Scientist: A phenylalanine on a strand, with isoleucine and arginine for neighbours, marks this site on a putative Zn peptidase from Eubacteriales. Our minibinder has 73 residues and meets it with two helices.

The target: MMNIRVRVKHLVQKYDTRNPYKLAKYLGINIEYKKYSDSTKGYFLKILRNKFIIINDNLSEHEKEIVLAHELGHAILHHNKDIRFIREFTLFPTGCYENEANKFAAELLIDDNDLDEYSIENMSIDQLACYFSVPKELVKYKFDKFF

The starting design: METEKEKKTRKLMEILNAFFDDFDEALNERLLELLKSGELTEEQVKKIVHEVADMEDEMKEDFKRRVKKILSQ

Folding the sequences together gives this model.
């Protein structure tokens, strides 16, 4: 299995952006918005070669970005079947595929290029979340080897 | 902080979410068969999946309301 951090690094280098909206556009992935209750954050849908990401339009802009990055993880890592329909009921769902998509989102949304390993080892999860302006859950996924 | 009622509701919702995950996987297998046989088009499959997503969202909200009433008694 390819290292997700390396996969994201190559993706960011290829398109020169970490912005998940731009990446979806460059990759030809269709983004749709639909209003759902708080019970549905979004979903990834692949039908043969066509990929769709549906985001709950009622989410905050910050939450929409997290959901989009997560669904991009599915689009890039979990597209090997002819049909895929993967729903997200929470921002950070669990399970094998979901953990990989969460790791992908964390690697994409957190740019740790300016921090060395020593600095990371000496910061708490709270300090890292504050430093990167992201939820603690993303920090836990990004820096899972340290925590 | 999550209350005990909220914790119980969350646990019951997790059961329903697991059921929908299994249902979605079985549905995907059947839709693929129909797509490969030509009985459904890609557009029809997309519409079906969107309808399933809408139905599951509605069912989860209804279940949550019913559970909250039970736990308030």
């Amino acid at each position: 299995m390819m290292n997700i951090r390396v996969r994201v690094k190559h993706l960011v280098q290829k398109y020169d952006t970490r912005n998940p909206y731009k990446l979806a556009k460059y990759l030809g992935i269709n983004i749709e918005y639909k209003k759902y209750s708080d019970s549905t954050k979004g979903y990834f849908l692949k039908i043969l070669r066509n990929k769709f990401i549906i985001i709950n339009d009622n989410l905050s802009e910050h939450e929409k970005e997290i959901v989009l990055a997560h669904e991009l993880g599915h689009a890039i890592l979990h597209h090997n079947k002819d049909i895929r329909f993967i729903r997200e009921f929470t921002l950070f769902p669990t399970g094998c595929y979901e953990n990989e998509a969460n790791k992908f989102a964390a690697e994409l949304l957190i740019d740790d290029n300016d921090l060395d390993e020593y600095s990371i080892e000496n910061m708490s999860i709270d300090q890292l979340a504050c430093y990167f302006s992201v939820p603690k859950e993303l920090v836990k996924y990004k820096f899972d080897k340290f925590f | 902080m999550e209350t005990e009622k909220e914790k119980k509701t969350r646990k019951l919702m997790e059961i329903l979410n697991a059921f929908f995950d299994d249902f979605d996987e079985a549905l995907n297998e059947r839709l693929l068969e129909l797509l490969k046989s030509g009985e459904l088009t890609e557009e029809q499959v997309k519409k079906i999946v969107h309808e399933v997503a809408d139905m599951e969202d509605e069912m989860k909200e209804d279940f949550k309301r019913r559970v909250k009433k039970i736990l308030s008694q």

Colleague: Every structure and outcome here is a computed prediction about the interface, with nothing measured. That phenylalanine is the target's F85, and both binder helices rest against it.

Scientist: What happens with N17K, V49A and A53R in the binder?

Colleague: That mutant underperforms the start in silico by a wide margin. Originally N17 touches target F89, V49 sits against target L45 and F85, and A53 against target Y43. The mutant cannot be placed reliably. Arginine may crowd alanine's space while V49A removes hydrophobic surface, but neither change is isolated.

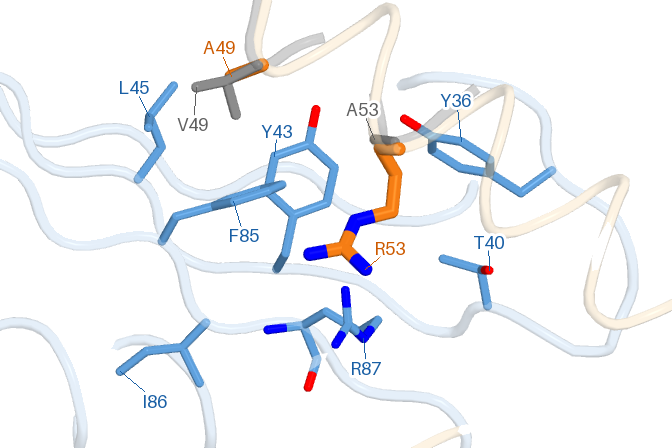
A53R and V49A near target Y43, L45 and F85, with old side chains gray, new ones orange and target residues blue. Throughout, dashed lines are the polar contacts of just the one model drawn; the text follows the consensus of the predictions, so the two can differ.

Scientist: And N28D, E56R and D57M?

Colleague: In silico, they underperform the start. The binder shifts, and its salt bridge to target R87 passes from position 56 to D28. M57 finds aromatic neighbours but loses aspartate's hydrogen bonds to S37 and T40 in a target loop, probably a poor trade.

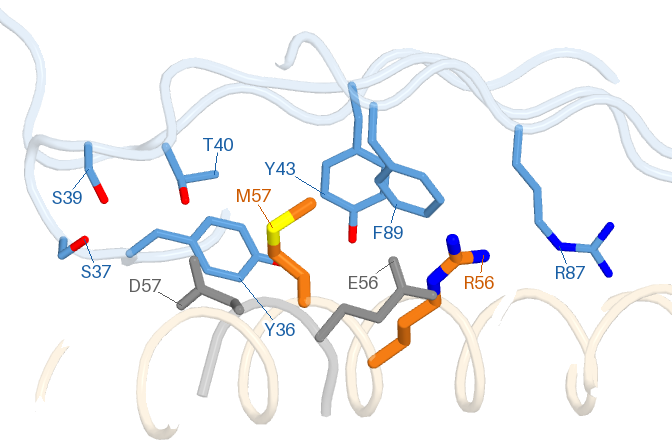
D57M and E56R beside target S37, T40, R87 and F89.

Scientist: What about K46G with V52L, both in the second helix?

Colleague: This pair underperforms in silico too. K46 pairs its charge with target E32 and lays its chain against target I47 and F52, whereas glycine only grazes I47. Position 52 hardly reaches the target either way, so I suspect the glycine, which also tends to loosen helices.

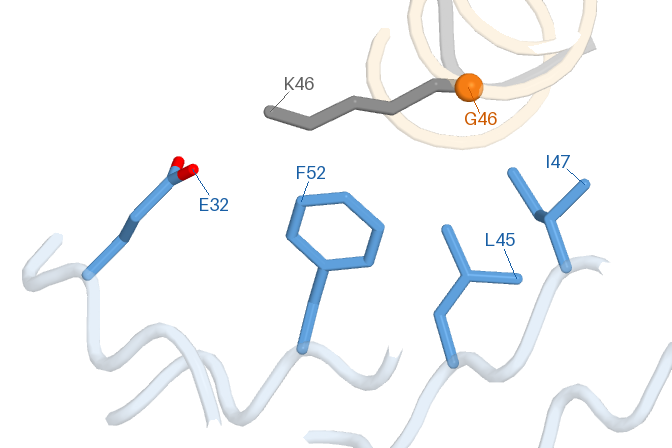
K46G facing target E32, I47 and F52.

Scientist: How do D57Q and K60A fare?

Colleague: They underperform heavily in silico. Q57 keeps a hydrogen bond to target S37 but loses those to its backbone and to target T40, while A60 gives up the backbone of target S39. Both thin the polar contacts with the same loop.

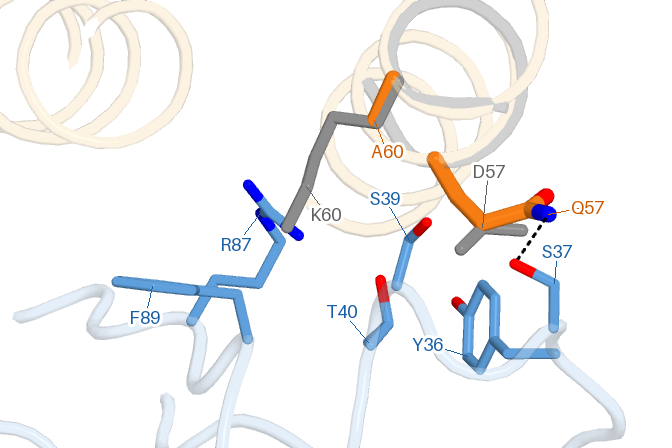
D57Q and K60A along target S37, S39 and T40.

Scientist: Suppose we take D24L, L35F and E42K.

Colleague: The mutant underperforms the start in silico. L24 adds contact with target R87, and F35 still meets target L48. K42 keeps a hydrogen bond to target N50 but leaves target I47 and L48. Binder K46 and K60 also lose contacts, so the cost may be spread out.

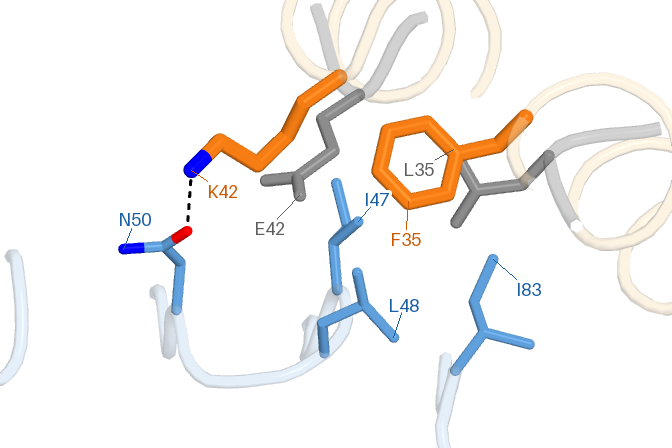
E42K and L35F near target I47, L48 and N50.

Scientist: And N17Y alone, in the first helix?

Colleague: Tyrosine underperforms asparagine in silico. Both lie against target F89, so the ring finds no new partner. Elsewhere binder K60 gains a hydrogen bond to target T40, and binder K64 loses one to target S39. That exchange doesn't clearly explain the result.

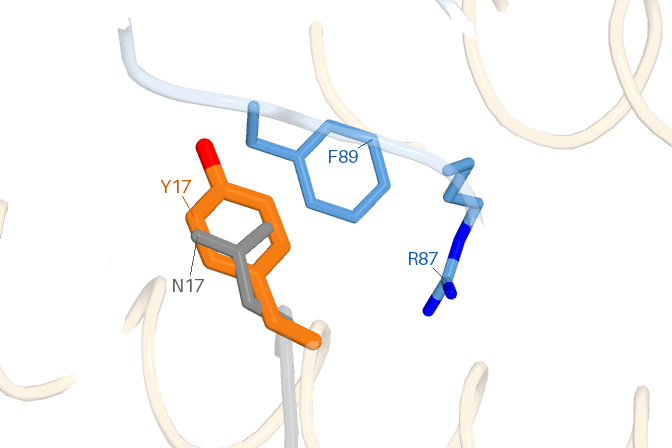
N17Y beside target R87 and F89.

Scientist: What if D24L comes with L32F?

Colleague: It draws level with the start in silico, so the start remains the current lead. L24 again reaches target R87 as well as F85, and F32 retains target D82 and I83. Binder K36 loses its salt bridge to D82, perhaps offsetting the added packing.

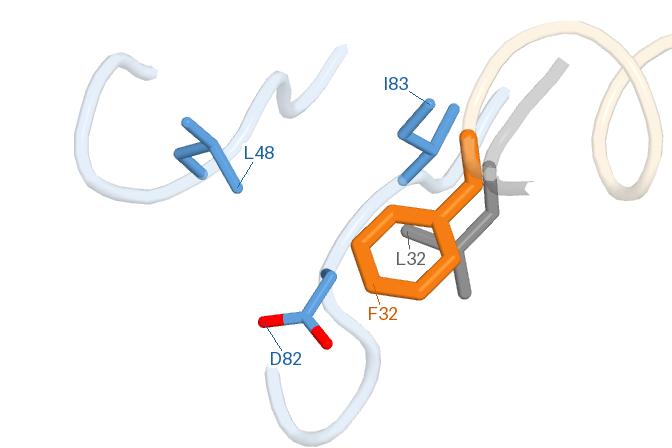
L32F near target L48, D82 and I83.

Scientist: N17M and K46Y?

Colleague: Together they underperform in silico. M17 stays against target F89. Y46 adds target L45 to lysine's hydrophobic partners, but replaces the salt bridge to target E32 with a hydrogen bond. Its bulk or lost charge could matter, as could the methionine.

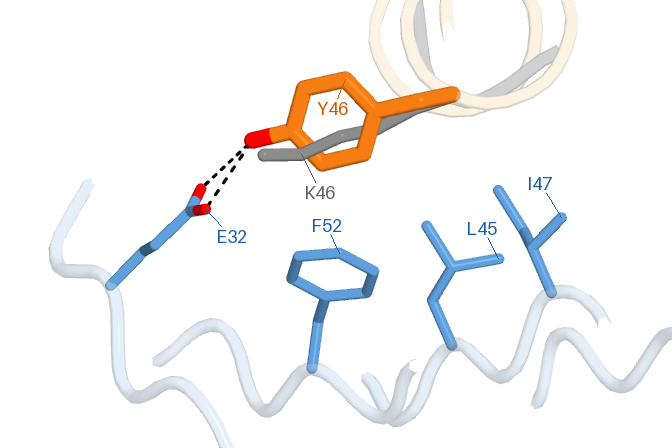
K46Y among target E32, L45, I47 and F52.

Scientist: What do A53W and D54W do?

Colleague: They underperform drastically in silico, leaving no dependable placement for the binder. A53 sits against target Y43, and D54 makes a salt bridge to target K34 and a hydrogen bond to target Y36. Two large rings probably cannot fit there, and neither supplies that charge.

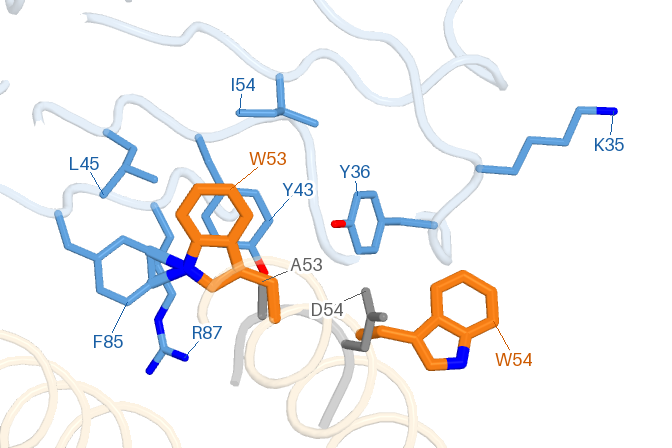
A53W and D54W near target Y36, Y43 and F85.

Scientist: And D57P by itself?

Colleague: Proline underperforms aspartate in silico by a long way, and the binder's position becomes uncertain. It cannot make D57's side-chain hydrogen bonds to target S37 and T40, and it probably distorts the second helix too.

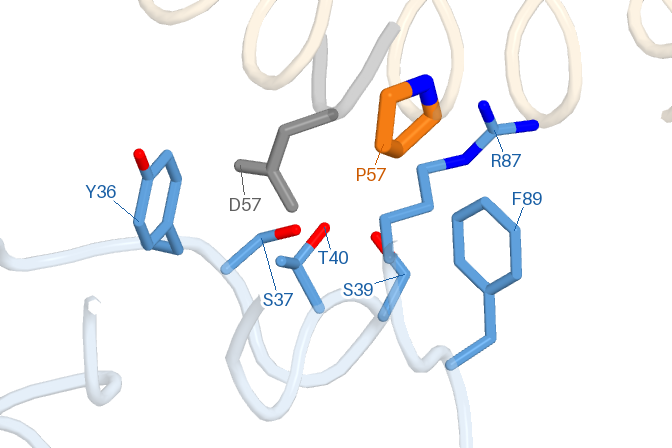
D57P beside target Y36, S37 and T40.

Scientist: How about E42P with K60A?

Colleague: This mutant outperforms the start in silico and becomes the current lead. P42 only brushes target I47 and L48, where glutamate rested, and A60 loses the hydrogen bond to target S39. Elsewhere, binder N17 gains a hydrogen bond to target R87, while binder A53 and D57 settle against target F85 and T40 respectively. Proline is often tolerated near a helix's beginning and may help seat this one, though the credit belongs to the pair. Since K60A is acceptable here, D57Q looks the likelier cause of the earlier loss.

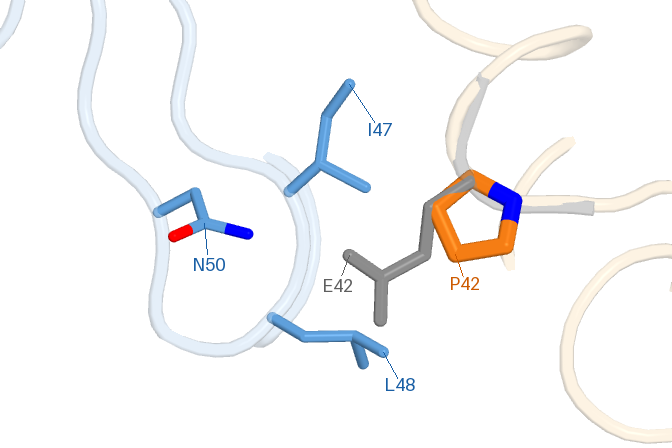
E42P near target I47, L48 and N50.

Scientist: On that lead, what about L35I, K46I and D54E?

Colleague: They roughly match it in silico and aren't kept. I35 draws back from target L48 and I83. I46 retains target I47 and F52, and E54 touches target Y36, but the salt bridges to target E32 and K34 disappear. Apparently neither bridge is indispensable.

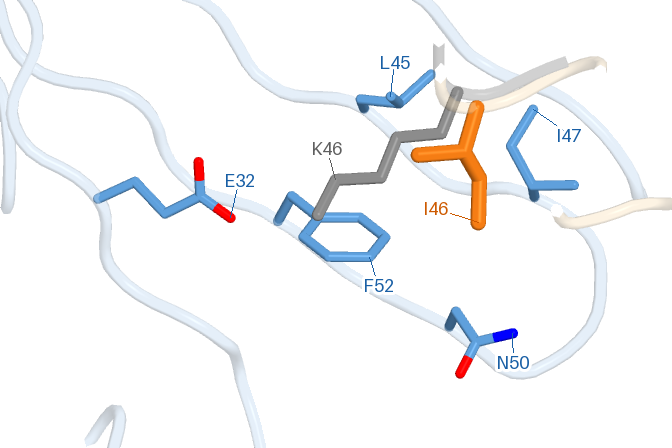
K46I facing target E32, I47 and F52.

Scientist: And D24N?

Colleague: It outperforms the current lead in silico and is carried forward. Asparagine lies against target F85 as aspartate did, and binder V52 now meets that ring too. A neutral amide plausibly suits an aromatic neighbour better than a negative charge does.

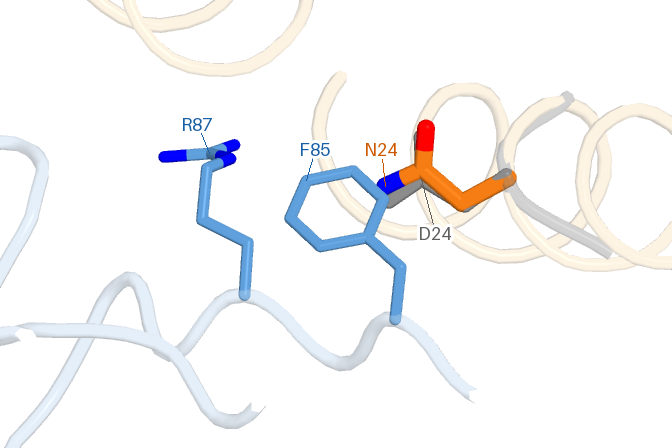
D24N beside target F85 and R87.

Scientist: What comes of V49W, A53L and D54I?

Colleague: In silico, the trio underperforms the current lead. W49 keeps target L45 and F85, and L53 spreads onto target Y36, T40 and R87. However, binder I54 makes no lasting contact, giving up target K34 and Y36. Extra bulk apparently doesn't repay those polar losses, and may cause crowding.

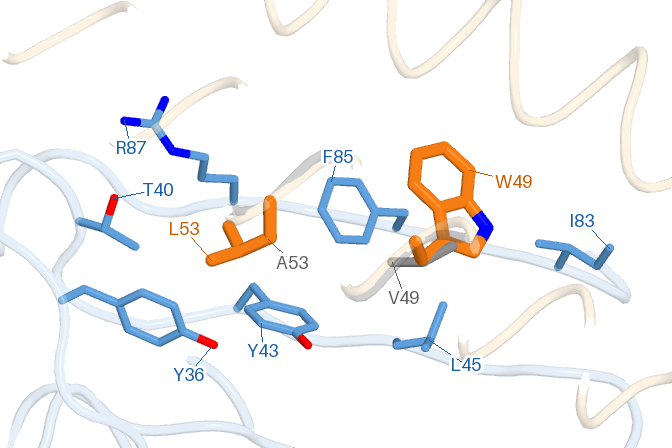
A53L and V49W among target Y43, L45, F85 and R87.

Scientist: Then E14N, L32A and H50E?

Colleague: That combination outperforms the current lead in silico and replaces it. N14 withdraws from target F89, and A32 keeps target I83 but leaves D82. E50 loses histidine's hydrogen bond to target Y43 and sits near target E32, another negative charge. These contacts don't explain the gain.

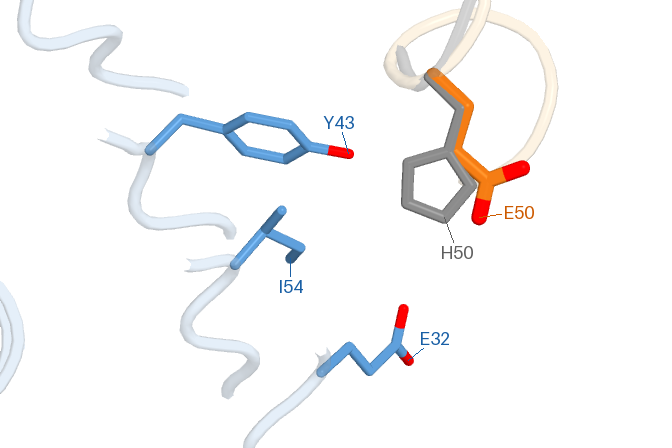
H50E near target E32, Y43 and I54.

Scientist: How do L31E, P42A and K46L compare?

Colleague: They underperform the current lead sharply in silico, and the binder sits differently. L31 scarcely reached the target, but E31 forms a salt bridge with target R84. A42 moves to target E32, and L46 leaves target E32, I47 and F52 for K34 and I54. The new contacts seem to come at the expense of a better arrangement.

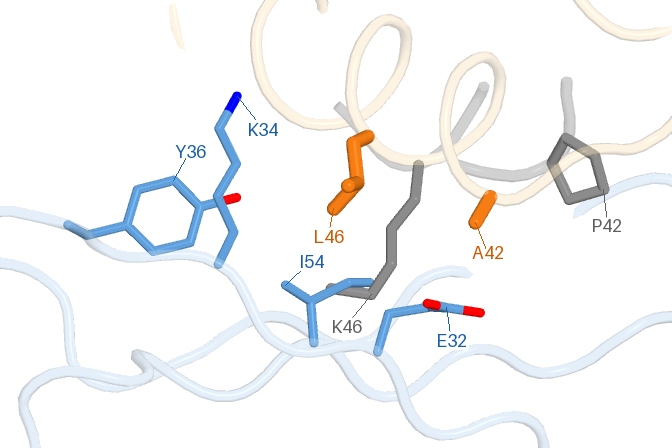
K46L and P42A near target E32, K34 and I54, with the old binder laid onto the new pose.

Scientist: What about D21N?

Colleague: It ties with the current lead in silico and isn't adopted. Either side chain only skims target R87, so the charge probably matters little.

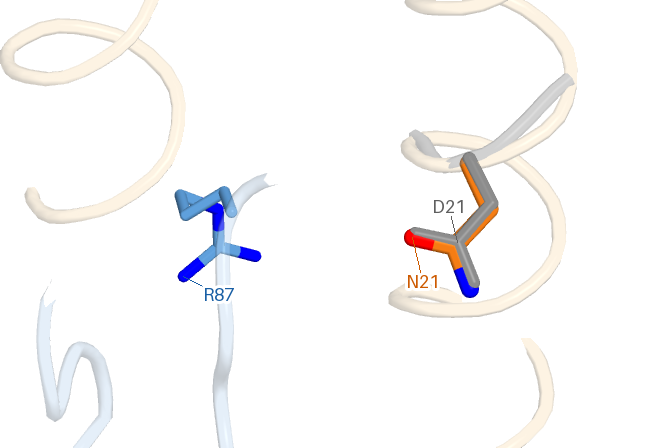
D21N beside target R87.

Scientist: And D22E?

Colleague: Performance in silico is essentially unchanged, and the lead stays. Neither residue has a consistent target partner, and the change preserves the charge.

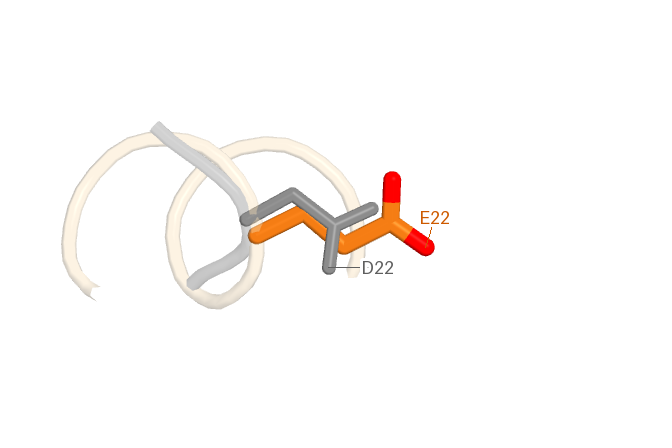
D22E, with no target residue close enough to be drawn.

Scientist: Which design is best overall?

Colleague: The one carrying E42P, K60A, D24N, E14N, L32A and H50E. It far outperforms the start in silico, with a confidently predicted interface.

Its sequence: METEKEKKTRKLMNILNAFFDDFNEALNERLAELLKSGELTPEQVKKIVEEVADMEDEMAEDFKRRVKKILSQ

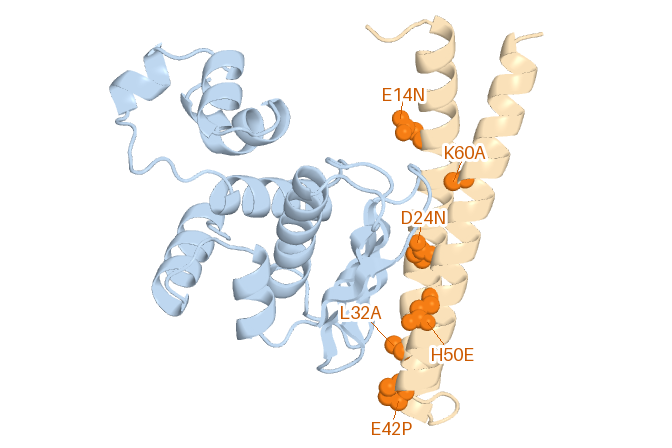
The whole final complex, with the target pale blue, the binder pale orange and side chains that differ from the start as orange spheres.

Scientist: So what does this target want from a binder?

Colleague: The predictions favor compact, neutral side chains around target F85: the binder's N24, N28, V49, V52 and A53, with N28 also hydrogen-bonding to F85's backbone. Binder A32, L35 and V45 cover the hydrophobic patch of target I83, L48 and I47. Position 46 suits a chain that lies against target I47 and F52, and lysine also pairs with target E32.

At the target's S37 to T40 loop, they favor hydrogen bonding, especially from binder D57, supported by E61 and K64. Binder E25, D54 and E56 supply acids for target R84, K34 and R87 respectively, and binder N17 offers R87 a hydrogen bond.

They argue against replacing D57, above all with proline, and against tyrosine at 17. Bulky residues at 53 and glycine at 46 also look best avoided, although that evidence comes only from combined changes.